The target is a response regulatory domain-containing protein from Actinomycetota, possibly just one domain of it. Its binding site spans helices and neighboring loops, where tryptophan and leucine side chains lie among charged residues.

Target sequence: MSQHPPLRVLVYSDDRDVRAAVLAALGARPHPDLPAFEYIECATEPVVLQHLDGKRPGGRPDLVILDGEAVPVGGLGIARQIKDEIFQAPPVLVLTGRPQDEWLATWSRAEAALPHPIDPLRLAETVIALARGVVAAA

The starting design was an 81-residue minibinder: SSEEEEEIERLRERIQELFQRLDRELERLEAEARENGDEEDRRKIKALKRLQYYLFSLYYREPDDPEALRYIIAVLEAALA

Computed backbone of the complex, before any changes:
Amino acid sequence: MSQHPPLRVLVYSDDRDVRAAVLAALGARPHPDLPAFEYIECATEPVVLQHLDGKRPGGRPDLVILDGEAVPVGGLGIARQIKDEIFQAPPVLVLTGRPQDEWLATWSRAEAALPHPIDPLRLAETVIALARGVVAAA
Amino acid sequence: SSEEEEEIERLRERIQELFQRLDRELERLEAEARENGDEEDRRKIKALKRLQYYLFSLYYREPDDPEALRYIIAVLEAALA
């Protein structure tokens, strides 16, 4: 008997290797105390926004991971737009590139920022913490 | 060169300052519009936010191009004038 529906986690990057690294680091169930994760992989900004607007089957994601180094549209601008325009937006984790631009991660209003290259342990710990907040608020 | 790198860093620092000023002004304008809701003020706020998103995207693509950085600065200065 299922206790909870899976958490829907959106992962955005134009680079499929970045998305694969995120999925590999987190797995299907990053922590036994949390629901399983269902991943929504997005390669382009319009698709991310369609999911956040609830225009895709399955509803809105519960947690959003955005690659700040993605091209042509970086995840930091998308994070800021999500926080400005989406009612009760889900928590956002941004993956950052340049240390000199950490002020942009702050301005993005993302709940967390982690630098490239992806450290799987730090990524899992951070996402688990955000996911606990999602579950607690449900 | 070292001189070019120093100029680029000065331009980035200026951009950061101007972005922070614009963000504070937008927060102030939004709070004021929430209480005194003028349609024209709301349109101006939306336009400035969309300009800010665009400038973030341009900055992140071209962080080492001084012409792009100077353009961003000029646009931000005009928006804050």

Two binder helices faced the site, which includes the target's W103, L104 and W107, its helical stretch from L76 to E85, and its loop from G68 to G74. All structures and outcomes here were computed from models of the complex, not measured.

## Variant 1: Y59E+Y60W

With Y59E+Y60W in the binder's second helix, the modelled interface deteriorated sharply. Y59 had hydrogen-bonded to the target's D101 and touched its L104, while Y60 lay against the target's G68, E69, L76 and L104. The variant could not be placed reliably, and neither mutation can be blamed alone.

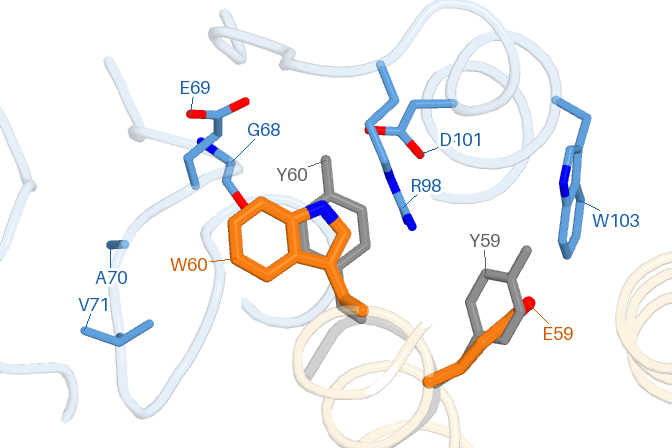
Y59E+Y60W near the target's G68, E69, D101 and W103, with old side chains in gray, new ones in orange and target residues in blue. Each close-up shows one of several predicted models, with close polar atoms joined by dashes; only those that persist from model to model count as bonds in the text.

## Variant 2: P63L

P63L, in a binder loop, left the ranking about the same. Proline had only grazed the target's R98. Leucine made fuller contact, but this brought no clear gain, and the mutation was not kept.

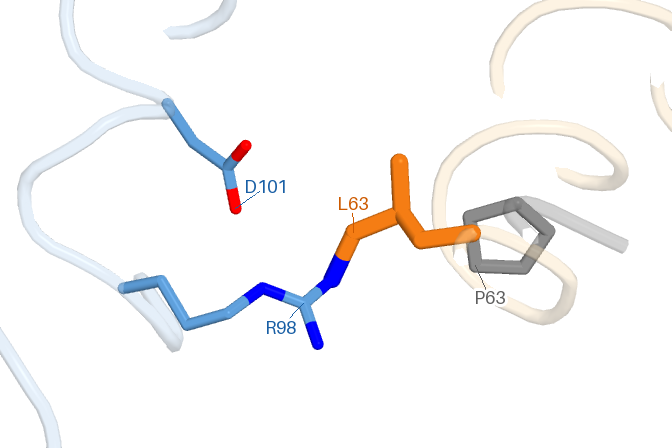
P63L beside the target's R98 and D101.

## Variant 3: D23N+R61L

D23N+R61L was predicted to be harmless but no improvement. In the first helix, N23 traded aspartate's salt bridge to the target's R80 for a hydrogen bond to its W107. In the second, L61 rested against the target's V71 and P72, where arginine had only brushed P72. The binder's Q52 and F56 also gained contacts, so gains may have offset the lost bridge.

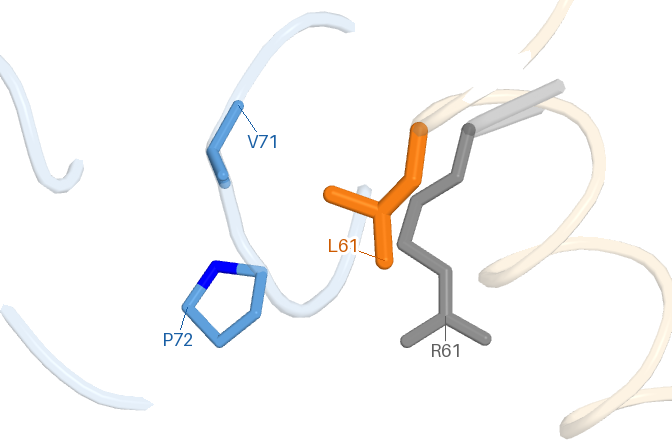
R61L with the target's V71 and P72.

## Variant 4: P63L+D64L

The loop pair P63L+D64L ranked level with the starting design. Replacing D64 removed a salt bridge to the target's R98, which L63 hardly reached this time. That bridge therefore appeared dispensable.

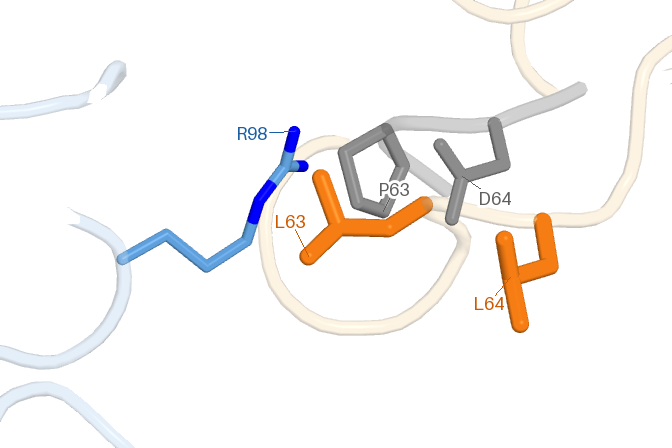
P63L+D64L next to the target's R98.

## Variant 5: K49R+Y59L

The predicted effect of K49R+Y59L, both in the second helix, was neutral. K49 had touched the target's D84, whereas R49 sat near the like-charged target residue R80. L59 lost the hydrogen bond to the target's D101 but made hydrophobic contact with its W103 and L104. Meanwhile, the binder's R12 formed a salt bridge with D101, perhaps compensating.

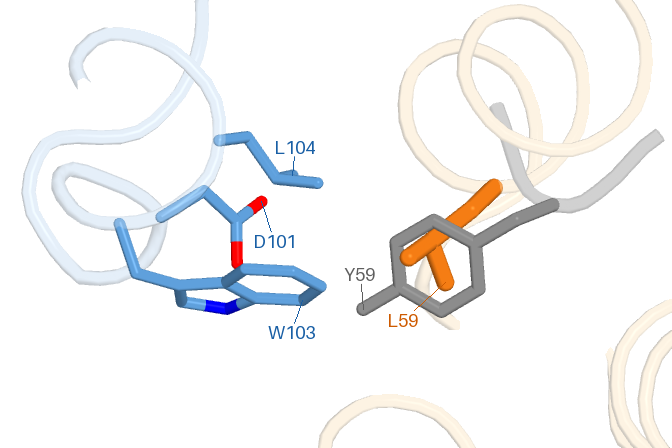
Y59L among the target's D101, W103 and L104.

## Variant 6: D23F

D23F was far inferior by the score. Aspartate had paired with the target's R80 and lain against its W107; with phenylalanine, no dependable binding arrangement emerged. Since variant 3 tolerated asparagine here, the ring's bulk or lack of polarity seems a likelier cause than the lost charge alone.

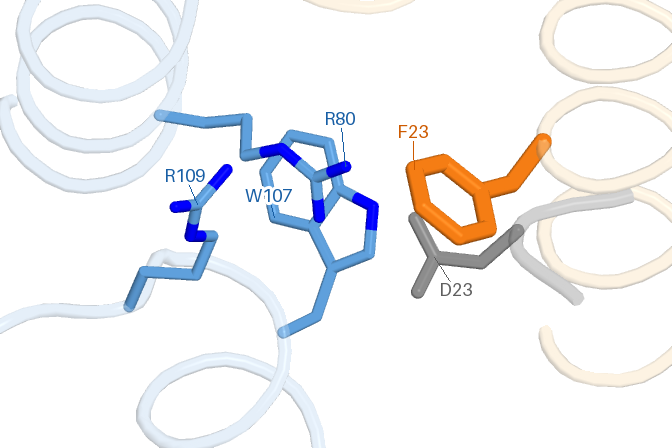
D23F near the target's R80, W107 and R109.

## Variant 7: Q20I

Q20I made no appreciable difference to the ranking. Neither glutamine nor isoleucine at this first-helix position kept a consistent contact with the target, so the added hydrophobic surface apparently went unused.

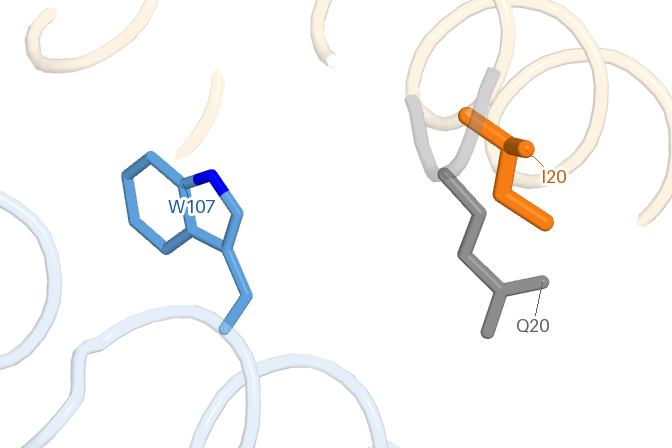
Q20I and the target's W107.

## Variant 8: Q16R

The modelled interface held steady with Q16R, also in the first helix. Arginine leaned on the target's W103 as glutamine had, plausibly because both can lay a run of methylene groups against an aromatic ring.

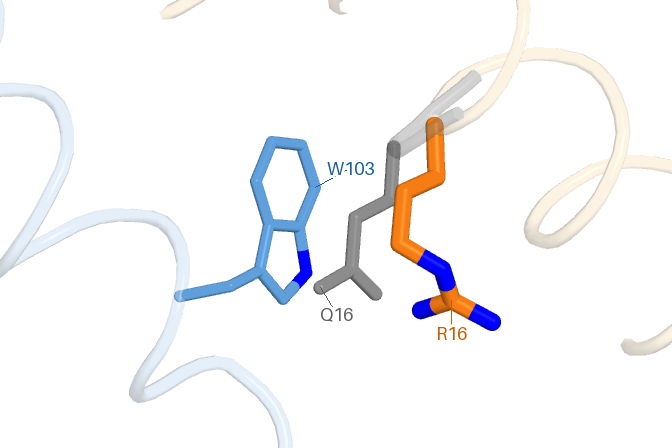
Q16R alongside the target's W103.

## Variant 9: F19M+F56L

F19M+F56L ranked neither clearly higher nor lower. From the first helix, M19 preserved contact with the target's W103 and W107. From the second, L56 still met the target's L104 and W107 but lost W103. This patch seemed to accept hydrophobic partners without requiring aromatic rings.

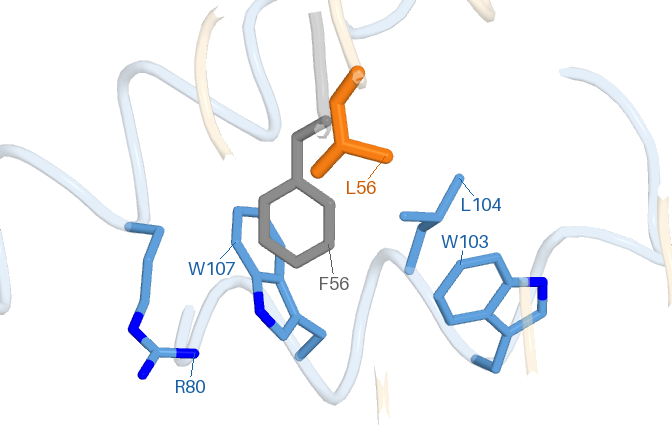
F56L with the target's R80, W103, L104 and W107.

## Variant 10: Q16A+Q20N

Q16A+Q20N was predicted to be harmful. Q16 had rested on the target's W103, while Q20 had no lasting partner. Alanine may be too short to cover that tryptophan, unlike glutamine or arginine, but the variant's placement was uncertain and neither mutation was tested alone.

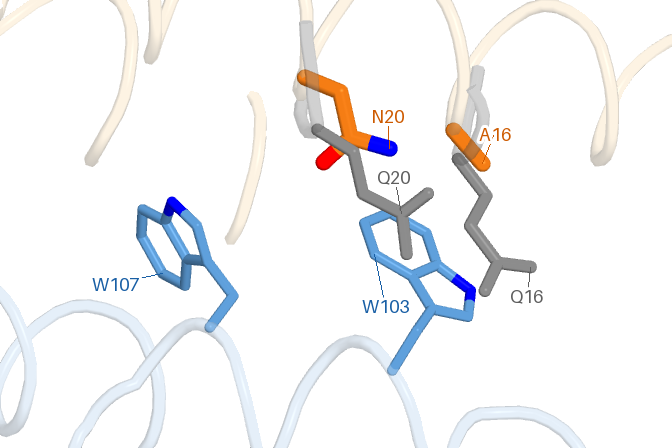
Q16A+Q20N near the target's W103 and W107.

## Variant 11: Y53Q

Y53Q, in the second helix, ranked lower than the starting design. Tyrosine had stretched across the target's R80 and Q81 and hydrogen-bonded to its D84. Glutamine probably cannot supply both that flat surface and that reach, though the model was too uncertain to show its contacts.

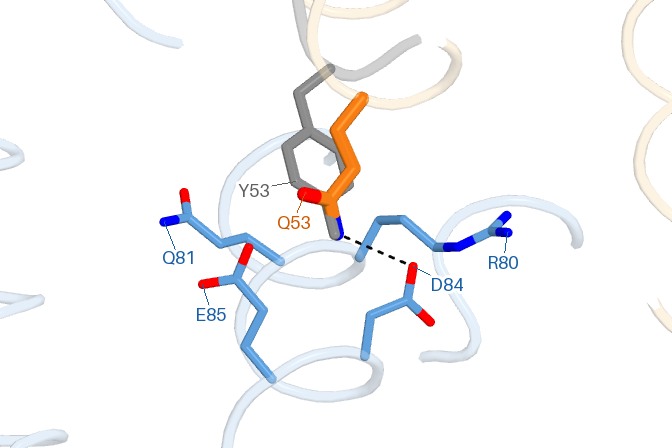
Y53Q by the target's R80, Q81, D84 and E85.

## Variant 12: D23Y+Y53H

The predicted effect of D23Y+Y53H was strongly negative. Both original residues had engaged the target's R80, and the variant gave no trustworthy complex. A large ring at binder position 23 echoed variant 6, and a shorter side chain at 53 echoed variant 11, so either or both could be responsible.

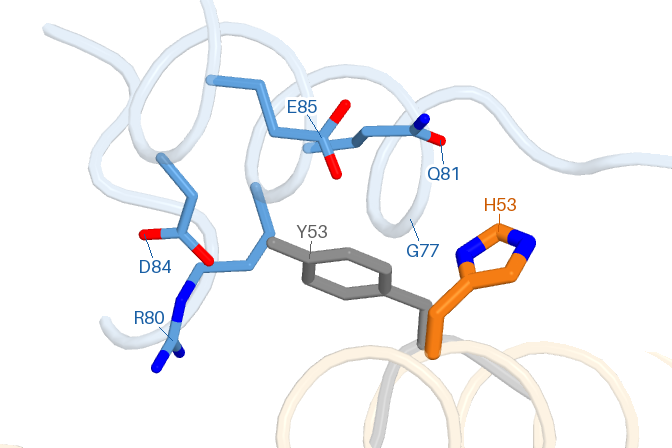
Y53H, overlaid on the earlier design's pose, with the target's G77, R80, Q81, D84 and E85.

## Variant 13: Q52S+F56M

With Q52S+F56M in the second helix, the modelled interface improved greatly, and this variant replaced the starting design as the best design so far. S52, like glutamine, only skimmed the target's W107, and M56 kept phenylalanine's target partners W103, L104 and W107.

Elsewhere, the binder's S57 gained a hydrogen bond to the backbone of the target's P72. The binder's Y60 reached the target's R98, and the binder's R12 no longer sat near that like charge. Flexible methionine may have let the helix settle more snugly, but its contribution cannot be separated from serine's.

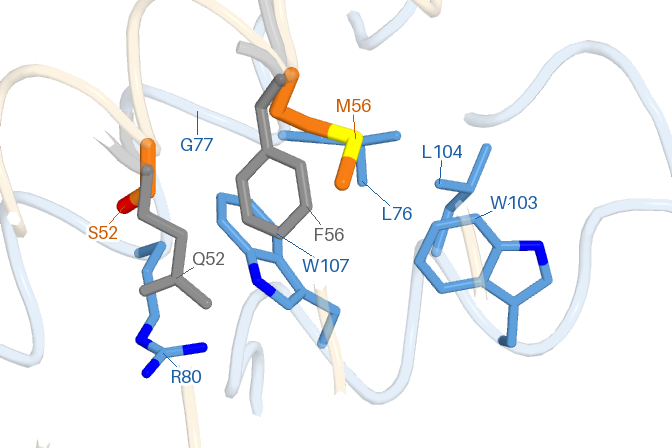
Q52S+F56M facing the target's L76, R80, W103, L104 and W107.

## Variant 14: Q16W+Y53H

Adding Q16W+Y53H gave a variant that ranked far lower than the best design so far. Q16 had contacted the target's W103, and Y53 had covered its G77, R80, Q81 and D84, hydrogen-bonding to the last. The new contacts could not be established. Losing tyrosine fits the earlier setbacks at 53, although tryptophan may have contributed.

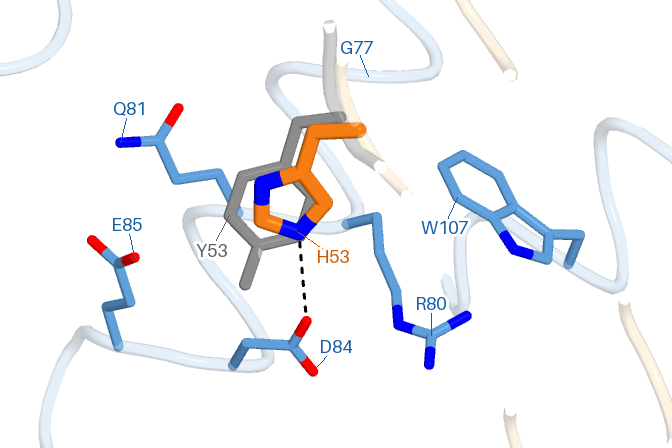
Y53H near the target's G77, R80, Q81 and D84.

## Variant 15: S57N

S57N, in the second helix, was predicted to be helpful and was carried forward with Q52S+F56M. Asparagine hydrogen-bonded to the backbone of the target's P72 and G74, just as serine had, while the binder's R12 returned to the vicinity of the target's R98. These contacts do not explain the gain, though the longer amide may meet the loop with better geometry.

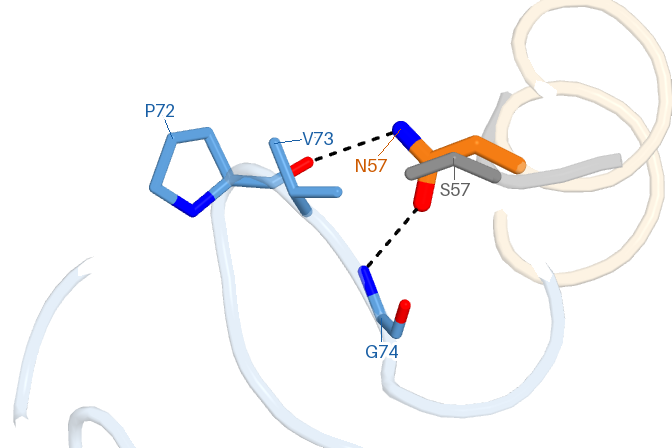
S57N beside the target's P72, V73 and G74.

## Variant 16: R61H

By the score, R61H was on a par with the best design so far, and it was not kept. Histidine retained arginine's contact with the target's V71 and added a hydrogen bond to the backbone of its A70. A backbone hydrogen bond also appeared between the binder's Y60 and the target's R98. Such bonds may merely replace ones made with water.

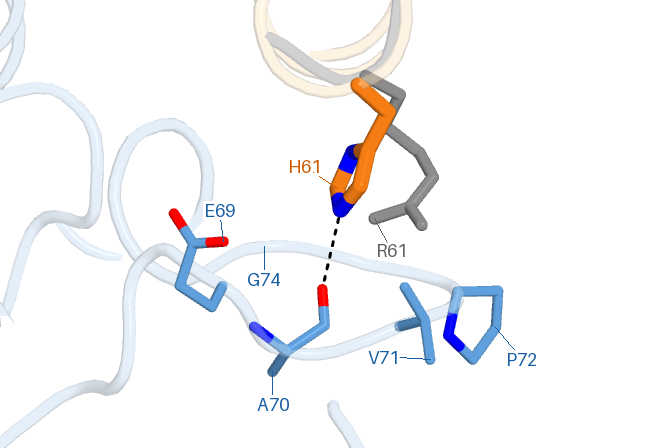
R61H along the target's E69, A70, V71 and P72.

## Variant 17: E6R

E6R, early in the first helix, had essentially no predicted effect and was left out. Neither side chain engaged the target consistently. The binder's R61 lost contact with the target's V71 at no evident cost.

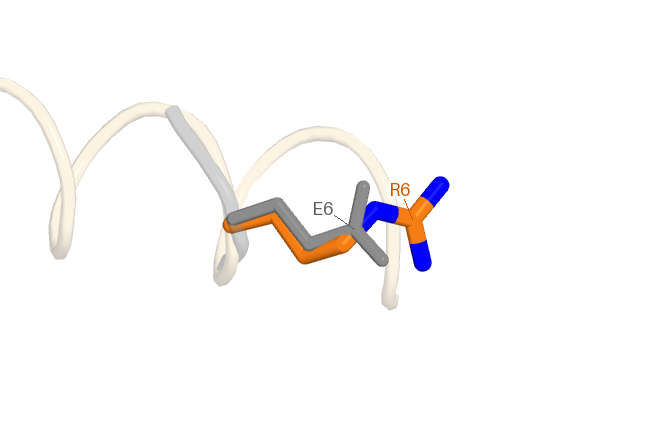
E6R, with no target residue close enough to be drawn.

## The final design

The best design overall carried Q52S+F56M+S57N. It ranked far higher than the starting design, and its interface was predicted with confidence.

Final sequence: SSEEEEEIERLRERIQELFQRLDRELERLEAEARENGDEEDRRKIKALKRLSYYLMNLYYREPDDPEALRYIIAVLEAALA

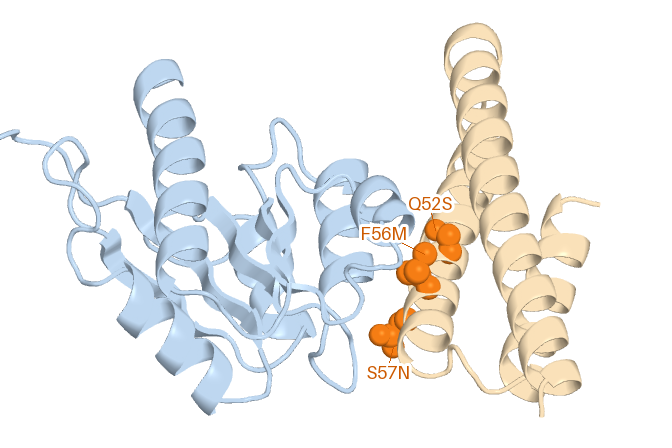
The whole final complex, with the target in pale blue, the binder in pale orange and the side chains changed by Q52S+F56M+S57N as orange spheres.

## What this target wants

The predictions favor hydrophobic cover for the target's W103, L104 and W107, supplied by the binder's F19, M56 and Y59. Methionine at 56 did best in combination with serine at 52. Binder position 16 appears to suit a side chain long enough to reach the target's W103, such as glutamine or arginine.

Around this patch, the models favor tyrosine at binder position 53, spanning the target's R80 and Q81 and bonding to its D84, and asparagine at 57, bonding to the backbone of the target's P72 and G74. The binder's Y60 links the target's G68, E69, L76, R98 and L104, though it was never mutated alone. A small polar residue suits position 23, and the binder's R12 and R50 offer positive partners to the target's D101 and E85.

The predictions argue against aromatic rings at binder position 23, against shortening Y53, and against the pairs Y59E+Y60W and Q16A+Q20N. They suggest little gain from extra contacts at binder positions 61 and 63, or from mutating residues that do not reach the target.